Target, the NlpE C-terminal OB domain-containing protein from Kangiella: MKTLIKVISIGVVIAMTQSCSIFEQSTSPVNATTSVTKGSYMYGSEVSSFQPCGTEKELWVIGDETITGELHNDYMEMVEKPYEQVFVRFRGHQLEKANEGFAADYDGQFKVTEVVTMQKDDICQ

Starting binder, an antibody Fv: VH: QVQLQQSGAELVRAGSSVKMSCKASGYQFLMYNMNWVKQRPGQGLEWIGYIVPFNDETSYNEKFKGKTTLTVDRSSSTAYMQLRSLTSEDAAVYFCARQSITKRPKPKSFFDSWGQGTTLTVSS VL: DIQMTQTTSSLSASLGDRVTISCRASQDISKNLNWYQQKPDGTVKLLIYYTSRLHSGVPSRFSGSGSGTDYSLTISNLEHEDIATYFCQQTYSLPFTFGGGTKLEIK

The two are predicted to dock like this:
């Protein structure tokens, strides 16, 4: 866990600073990229759904090809068929709703940067 | 590009069996149900059943139970349909069709890609 | 089993016309109604799913509407390529079932 995100947010400013503008950029959501979000996950033909614990939000999951490939492989090894619910701990951050495709029917998107855990047992209760 | 390539036309004697294929490409074969549909000349479409490539689970229209067997070969991304005890009533064009399932705003199913059809002729 | 009825089996219209094809379910299917086009060469493609959702790549002159048991497909500004047979399908419950089809001809 760590240090990379903190370093990134702190190390943005090197040149002569316009205090207001530069400070606002360096306060971008570093904690969102280092934090672990627990929730339920479901994958299938046109379903890529993450629901964080304690919320009614359903988020369309995206990520770099390597991370989503790992996510999908882990899911497929754990379930008996598509659309079954599993419980996950993700690092990543929430984004705005998609503008197009099936993702646009969701309340937002979640960009996963790390799949920390996946299990069948409910971790939200 | 999603493609479903079906095997060629079949001429088979009444009383025997036939096995036709549907080779899928351009998508994650395991994640979509594969359906089969019958069309007799000048008639509408009849749903035969589907197979879940992920785990071989099948669902058949009651009309076709005992007549049909659906299988897959995951390594070649190919679905198969076997028809047994052929009669003139089995002469038709048979389609495979990929089923998409969505969740939002409500669950929906639809057949978003179809094979070109396999014509079956049954001789006496 | 849910029966799907397309009472009009054949329909003639002129280029540029607006045509409406009807489909009735024997029970409420909660908008789980799809439309397919079968060209004269036998090829089948999805036009509309879930009553009114246009499938990717389908021209916007195609539209769908309905609820409960009554559904329709509308083709505006009819073109020669629209010569085909149109099938509705319910996916509310198994077995999935299709209407008998409506063959569209252009005068």
């Amino acid at each position: 866990m760590k240090t990379l995100i903190k370093v990134i947010s702190i190390g943005v400013v090197i040149a002569m600073t316009q205090s207001c503008s530069i400070f606002e950029q360096s306060t971008s959501p570093v904690n969102a990229t280092t934090s672990v979000t627990k929730g339920s996950y479901m994958y299938g033909s046109e379903v890529s759904s993450f629901q964080p614990c304690g919320t009614e939000k359903e988020l369309w999951v995206i990520g770099d090809e390597t991370i989503t490939g790992e996510l999908h492989n882990d899911y497929m090894e754990m379930v008996e068929k598509p659309y079954e619910q599993v419980f996950v701990r993700f690092r990543g951050h929430q984004l705005e709703k998609a503008n197009e495709g099936f993702a646009a029917d969701y309340d937002g998107q979640f960009k996963v940067t790390e799949v920390v855990t996946m299990q069948k047992d409910d971790i939200c209760q | 590009q999603v493609q479903l390539q079906q095997s060629g036309a079949e001429l088979v004697r009444a009383g025997s069996s036939v096995k036709m294929s549907c080779k899928a490409s351009g998508y994650q074969f395991l994640m979509y149900n594969m359906n089969w549909v019958k069309q007799r000349p000048g008639q509408g479409l009849e749903w035969i059943g589907y197979i879940v490539p992920f785990n071989d689970e099948t669902s058949y229209n009651e009309k076709f139970k005992g007549k049909t067997t659906l299988t897959v070969d995951r390594s070649s991304s190919t679905a198969y349909m076997q028809l047994r005890s052929l009669t003139s009533e089995d002469a038709a064009v048979y389609f495979c069709a990929r089923q998409s399932i969505t969740k939002r705003p409500k669950p929906k199913s639809f057949f978003d890609s179809w094979g070109q059809g396999t014509t079956l002729t049954v001789s006496s | 089993d849910i029966q799907m009825t397309q009472t009009t089996s054949s329909l003639s219209a002129s280029l540029g016309d607006r045509v409406t094809i009807s489909c009735r379910a024997s029970q409420d299917i909660s908008k789980n109604l799809n439309w397919y086009q079968q060209k004269p060469d036998g090829t089948v493609k999805l036009l509309i799913y879930y009553t009114s959702r246009l499938h990717s790549g389908v021209p916007s002159r195609f539209s769908g509407s309905g609820s409960g048991t009554d559904y329709s497909l509308t083709i505006s500004n009819l073109e020669h390529e629209d010569i085909a047979t149109y099938f509705c399908q319910q996916t509310y419950s198994l077995p999935f079932t299709f209407g008998g089809g409506t063959k569209l001809e252009i005068k």

Binder residues carry H: (heavy) or L: (light), target residues have no prefix, and numbering is sequential along each chain. None of these binders was made or tested, so all structures and outcomes are predictions.

The site centered on Ser45 and Glu46, in a loop between strand residues Tyr43 and Val47. CDR-H1 met this loop, while CDR-H2 covered the stretch from Met76 to Pro82. CDR-H3 reached Tyr83, Phe102 and an acidic patch formed by Glu58, Asp105 and Asp107, with the light chain also touching Phe102 and Asp105. This design was the first baseline.

The first mutant was H:Q99E + H:K103L + H:R104H + L:Y92N. H:Lys103 had lain against Met42 and paired with Glu58, and H:Arg104 had formed salt bridges with Glu58 and Asp107. H:Gln99 had grazed Ser45, and L:Tyr92 had no stable partner. Introduced into the baseline, the mutations produced a predicted gain in binding and were kept. In a shifted pose, H:Leu103 rested on Val47 and Tyr83, while H:His104 retained contact with Glu58 and Tyr106 and a hydrogen bond to the Asp105 backbone. Nonpolar packing may have outweighed the lost salt bridges, though no mutation was tested alone.

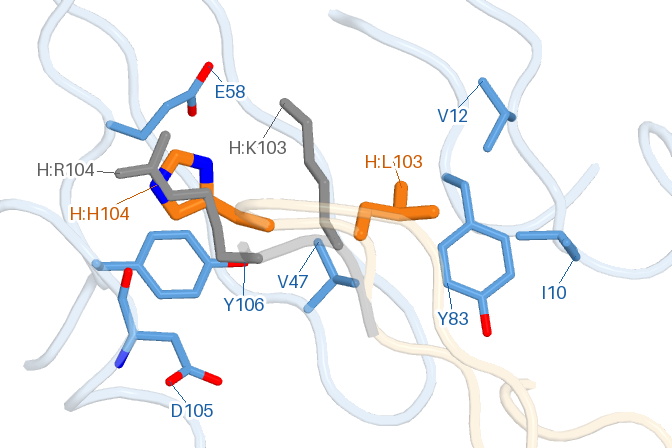
H:K103L and H:R104H near Val47, Glu58, Tyr83 and Tyr106, with old side chains gray, new ones orange and target residues blue. These views use one predicted model apiece and draw its polar contacts as dashes; the text goes by what most predictions agree on, which may be fewer bonds.

H:L103P + H:H104K + L:N92Y replaced the leucine on Val47 and Tyr83, the histidine on Glu58 and Tyr106, and a noncontacting asparagine. This mutant was predicted to bind far worse. No reliable pose emerged, but proline restricts the backbone and may have distorted CDR-H3.

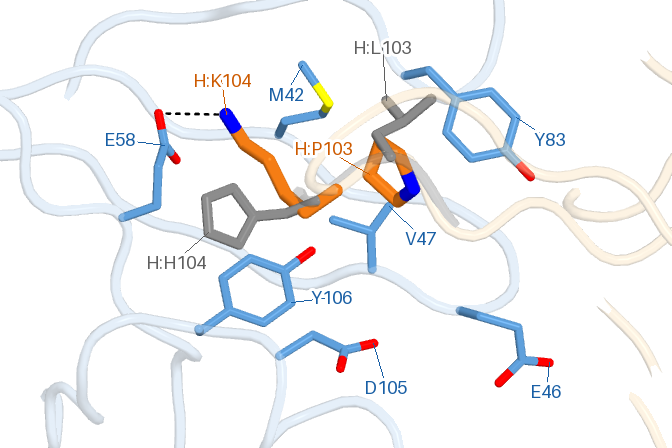
H:L103P and H:H104K with Val47, Glu58, Tyr83 and Tyr106.

H:Q28G + H:F110D changed a glutamine hydrogen-bonded to Tyr43 and a phenylalanine lying against Phe102. With these swapped in, the Fv ended up a much weaker binder in the prediction. Its placement was uncertain. Glycine has no side chain to offer Tyr43, and aspartate is a poor partner for an aromatic ring, so either could have hurt.

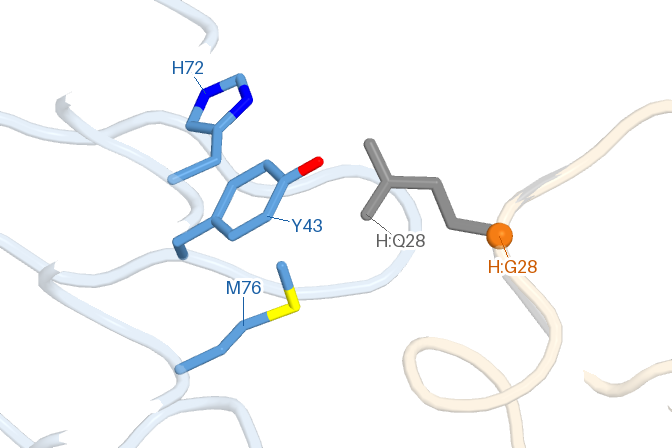
H:Q28G with Tyr43, His72 and Met76.

Next came H:Y32F + H:Y50F + H:E99D + L:S93K. H:Tyr32 had hydrogen-bonded to Glu46 and the Ser45 backbone, H:Glu99 had brushed Ser45, and the others had no lasting contact. Relative to the baseline, the set sharply lowered predicted affinity. The new contacts could not be assigned, although phenylalanine lacks the hydroxyl that those hydrogen bonds probably required.

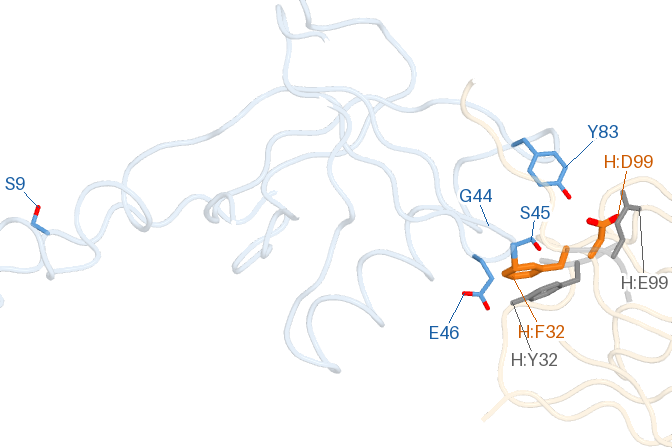
H:Y32F and H:E99D with Gly44, Ser45 and Glu46.

H:Y32I + H:S100N + L:T91H changed the same tyrosine, a serine at the fringe of Ser45 and Glu46, and a noncontacting threonine. Our model estimated that binding diminished. H:Ile32 still touched Ser45 but made no hydrogen bonds, while H:Asn100 bonded to Ser45 and lay against Glu46. Backbone hydrogen bonds from H:Met31 to Ser45 and H:Ile101 to Glu46 disappeared, suggesting a looser fit around the central loop.

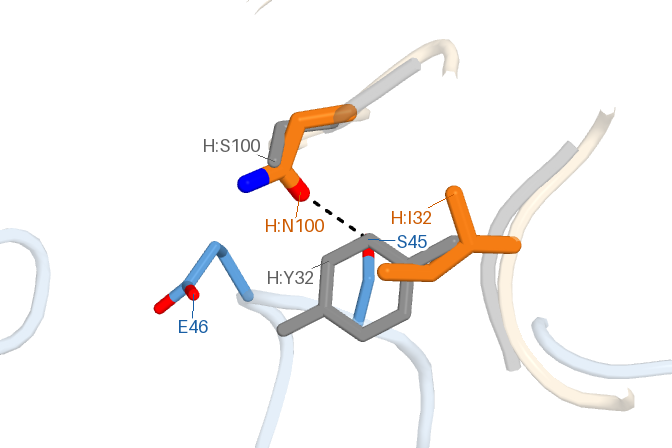
H:Y32I and H:S100N with Ser45 and Glu46.

In H:V52I + H:F110W, the old valine had just reached Pro82 and the phenylalanine had rested on Phe102. Introduced together, they produced a computed gain in binding, and this mutant became the baseline. H:Trp110 stayed on Phe102, H:Ile52 grazed Lys81 and Pro82, and H:Thr102 lost its contact with Phe102. The larger ring may have covered Phe102 better, but the isoleucine could also have contributed.

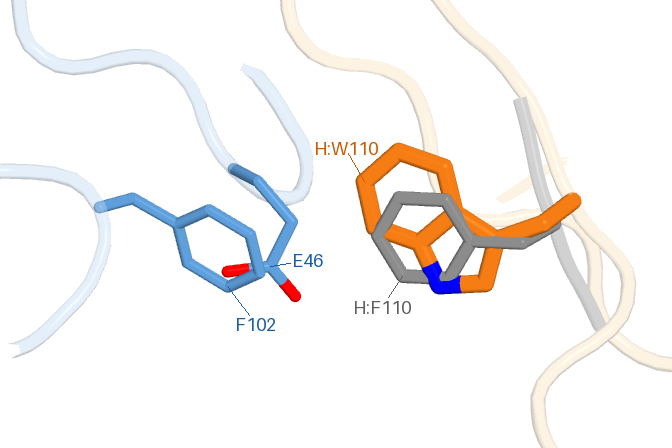
H:F110W with Glu46 and Phe102.

H:M31E + H:Y32K replaced a methionine nestled among Tyr43, Gly44, Met76 and Pro82, and the tyrosine bonded to Ser45 and Glu46. The mutant was predicted to bind far worse and had no dependable pose. Burying a charge in the methionine's largely nonpolar niche may have cost more than lysine could recover near Glu46.

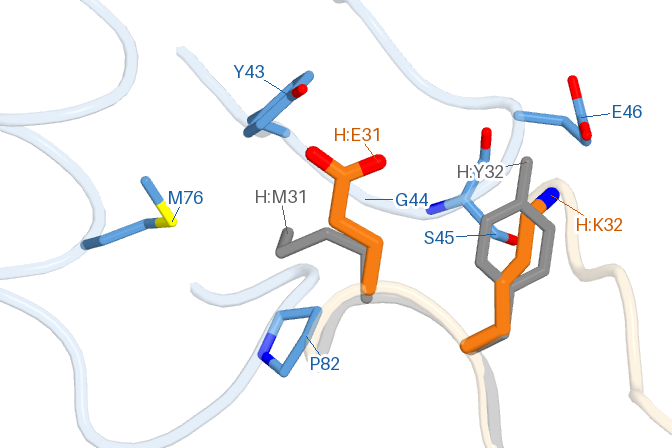
H:M31E and H:Y32K with Tyr43, Ser45, Glu46, Met76 and Pro82.

H:F54Y + H:L103S + H:W110F + L:R53K spanned the site. H:Phe54 had covered Met76 and Val79 through Pro82, H:Leu103 had met Val47 and Tyr83, H:Trp110 had met Phe102, and L:Arg53 had paired with Asp105. These swaps left a much weaker predicted binder. It could not be placed with confidence, but giving up nonpolar surface at two CDR-H3 positions was one plausible cause.

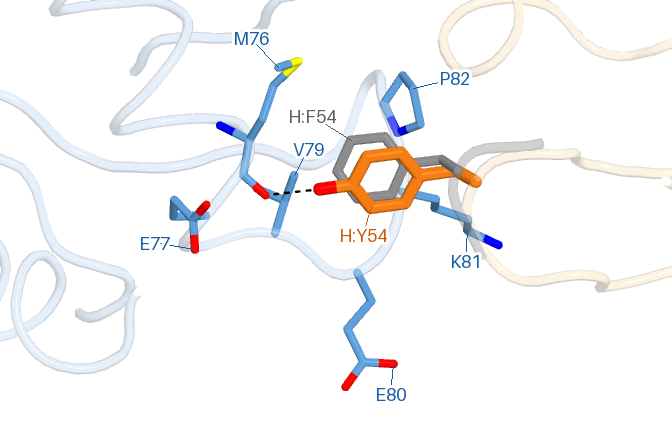
H:F54Y with Met76, Val79, Lys81 and Pro82.

H:H104G + L:L94A removed the histidine touching Glu58, Asp105 and Tyr106 and shortened a leucine with no steady partner. Against the baseline, the pair greatly lowered modelled affinity. Neither new residue held a contact, and H:Thr102 no longer lay against Glu46. Glycine may have both vacated the acidic patch and loosened the loop, though its effect was not isolated.

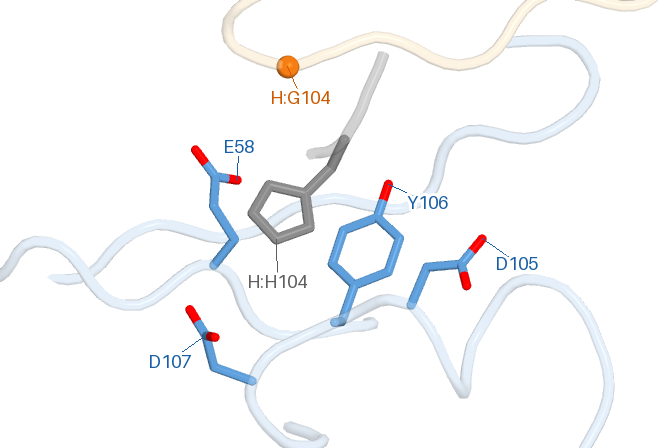
H:H104G with Glu58, Asp105, Tyr106 and Asp107.

H:F54P + H:P105H altered the ring covering Met76 and Val79 through Pro82, and a proline resting on Asp105. Our model estimated that binding fell steeply, and it gave no trustworthy pose. Adding one proline and removing another could have reshaped both loops, besides sacrificing the ring's broad contact.

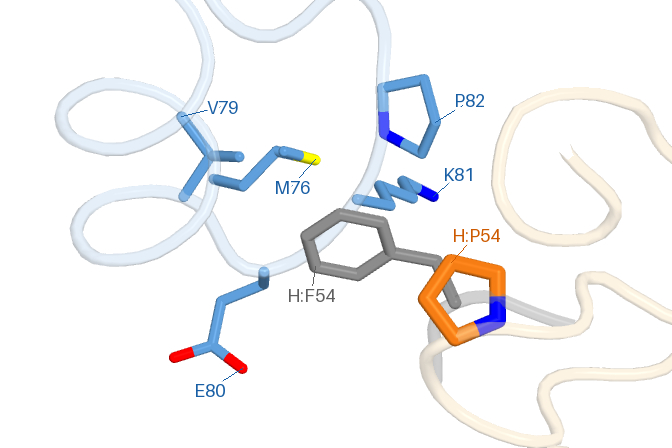
H:F54P with Met76, Val79, Glu80, Lys81 and Pro82.

In H:D112S + L:K31N + L:T91V, the aspartate had sat near the likewise negative Glu46, and neither light-chain residue had engaged the target. Added to the baseline, the set produced a predicted gain in binding and was carried forward. The pose shifted: L:Val91 brushed Ser9 and Ile10, H:Ser100 gained packing and a hydrogen bond with Glu46, and L:Tyr49 left Phe102. H:Ser112 and L:Asn31 made no stable contact. Relief of charge repulsion was a reasonable, though unproven, explanation.

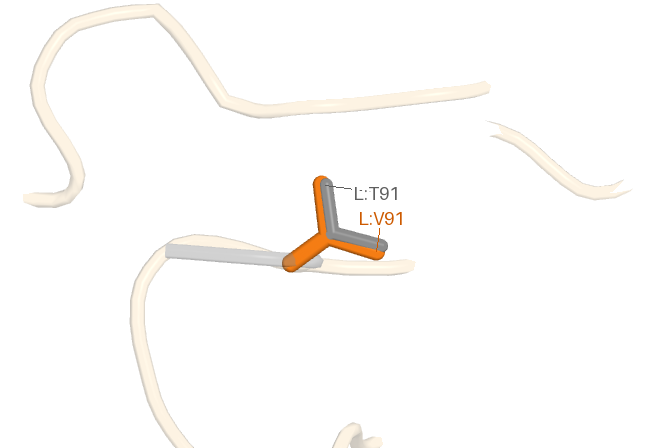
L:T91V, with no target residue near enough to be drawn.

H:Y32R + H:E99I + H:L103F + H:P107A followed. The tyrosine had held Ser45 and Glu46, and the leucine Val47 and Tyr83. The glutamate had only skimmed Ile10 and Ser45, and the proline Lys6. This mutant was predicted to bind far worse. Its contacts were unresolved, but arginine and phenylalanine may have been the wrong shapes despite suitable charge and hydrophobicity.

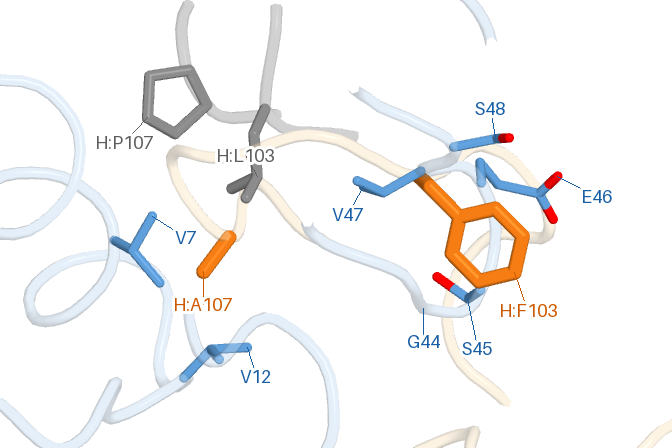
H:L103F and H:P107A with Val7, Val12, Glu46 and Val47.

In H:E57H + H:S100I + H:T102S + L:L94V, the glutamate had formed a salt bridge with Lys81, the serine and threonine had hydrogen-bonded to Glu46, and the leucine had lain on Gly11. With these in place, the Fv was expected to be a much weaker binder. No clear pose was found, though losing the charge pair and the H:Ser100 hydroxyl could have mattered.

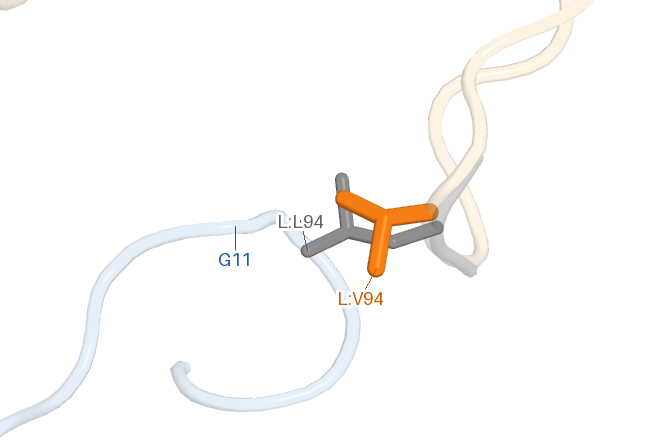
L:L94V with Gly11.

H:L103I + H:H104K + H:P107I + L:V91T changed the leucine on Val47 and Tyr83, the histidine on Glu58 and Tyr106, and residues lightly touching Lys6, Ser9 and Ile10. Compared with the baseline, computed affinity dropped sharply. Without a credible pose, contacts could not explain why. Putting lysine near an acidic patch was evidently no guarantee of a gain.

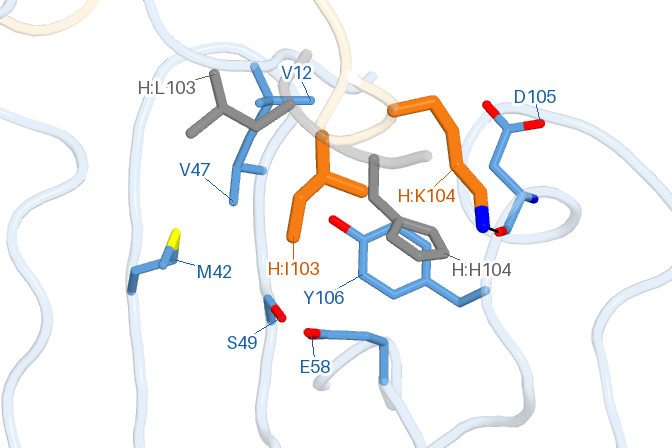
H:L103I and H:H104K with Val47, Glu58, Asp105 and Tyr106.

In H:R98H + H:E99L + L:L94F, the arginine had grazed Glu46, the glutamate had grazed Ile10 and Ser45, and the leucine had rested on Gly11. Our model estimated that binding was greatly diminished. The pose moved, and none of the new residues kept a steady contact. The charged pair may have supported the base of CDR-H3, or phenylalanine may have fitted poorly at Gly11.

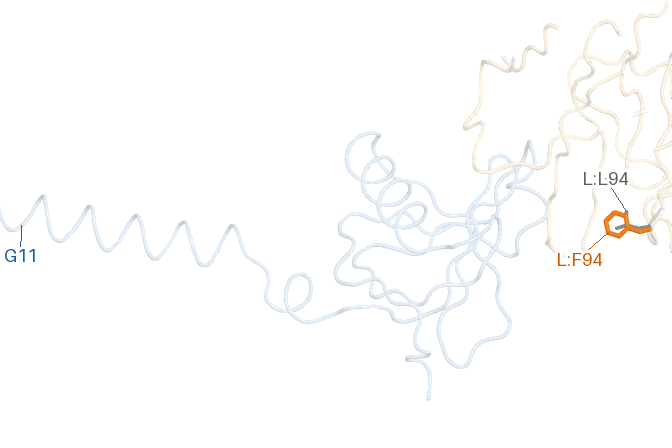
L:L94F with Gly11.

H:H104G + H:P107R + L:R53K replaced the histidine on Glu58 and Tyr106, the proline near Lys6 and the arginine paired with Asp105. Introduced into the baseline, they produced a large predicted loss in binding. In an altered pose, H:Gly104 scarcely reached Glu58 and Tyr106, H:Arg107 found no partner, and L:Lys53 brushed Asp105 without a salt bridge. As with the earlier H:H104G mutant, a weaker hold on the acidic patch seemed likely.

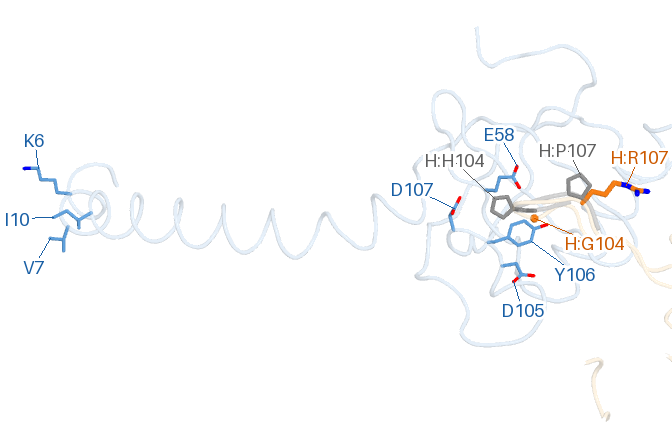
H:H104G and H:P107R with Lys6, Glu58, Asp105 and Tyr106.

In H:L103E + H:H104R + L:N92Y, the leucine had touched Val47 and Tyr83, the histidine had touched Glu58 and Tyr106, and the asparagine's backbone had hydrogen-bonded to Ser9. The mutant was predicted to bind far worse. The pose shifted, and H:Arg104 regained its salt bridges with Glu58 and Asp107. However, H:Glu103 sat near the negative Glu58, and L:Tyr92 only grazed Thr3. Repulsion and lost contacts probably outweighed the restored charge pairs.

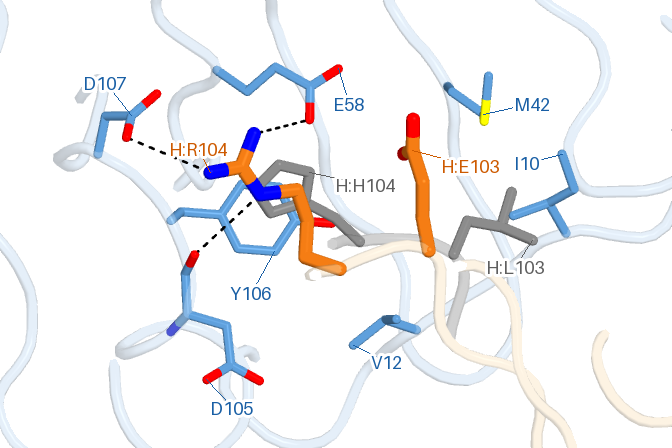
H:L103E and H:H104R with Glu58, Asp105, Tyr106 and Asp107.

The best design overall combined H:V52I + H:Q99E + H:K103L + H:R104H + H:F110W + H:D112S + L:K31N + L:T91V + L:Y92N. It was predicted to bind far better than the starting Fv, with a confidently modelled interface.

Its sequence was: VH: QVQLQQSGAELVRAGSSVKMSCKASGYQFLMYNMNWVKQRPGQGLEWIGYIIPFNDETSYNEKFKGKTTLTVDRSSSTAYMQLRSLTSEDAAVYFCARESITLHPKPKSWFSSWGQGTTLTVSS VL: DIQMTQTTSSLSASLGDRVTISCRASQDISNNLNWYQQKPDGTVKLLIYYTSRLHSGVPSRFSGSGSGTDYSLTISNLEHEDIATYFCQQVNSLPFTFGGGTKLEIK

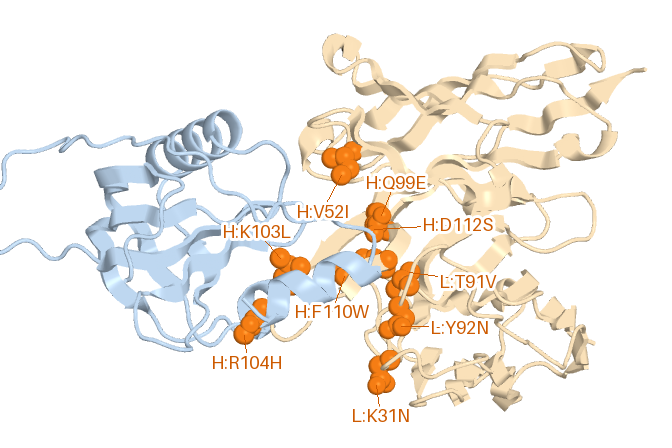
The whole final complex, with the target pale blue, the binder pale orange and side chains that differ from the start as orange spheres.

Because mutations always came in groups, the preferences of single positions remain inferences. At the center, the predictions favored neutral hydrogen-bonding groups around Ser45 and Glu46, supplied by H:Tyr32, H:Ser100, H:Thr102 and the backbones of H:Met31 and H:Ile101. Around these they favored well-fitted nonpolar side chains: H:Met31 and H:Phe54 on Met76 and Pro82, H:Leu103 on Val47 and Tyr83, and H:Trp110 on Phe102. At the edges, the best design had H:His104 against Glu58 and Tyr106, H:Gln28 bonded to Tyr43, L:Leu94 on Gly11, and salt bridges from H:Glu57 to Lys81 and L:Arg53 to Asp105.

The predictions disfavored designs that put acidic side chains near Glu46 or Glu58, placed charges on the nonpolar patches, replaced H:Tyr32, or exchanged contacting loop residues for glycine or proline. On the whole, they rewarded close packing and an intact hydrogen-bond network more than additional salt bridges.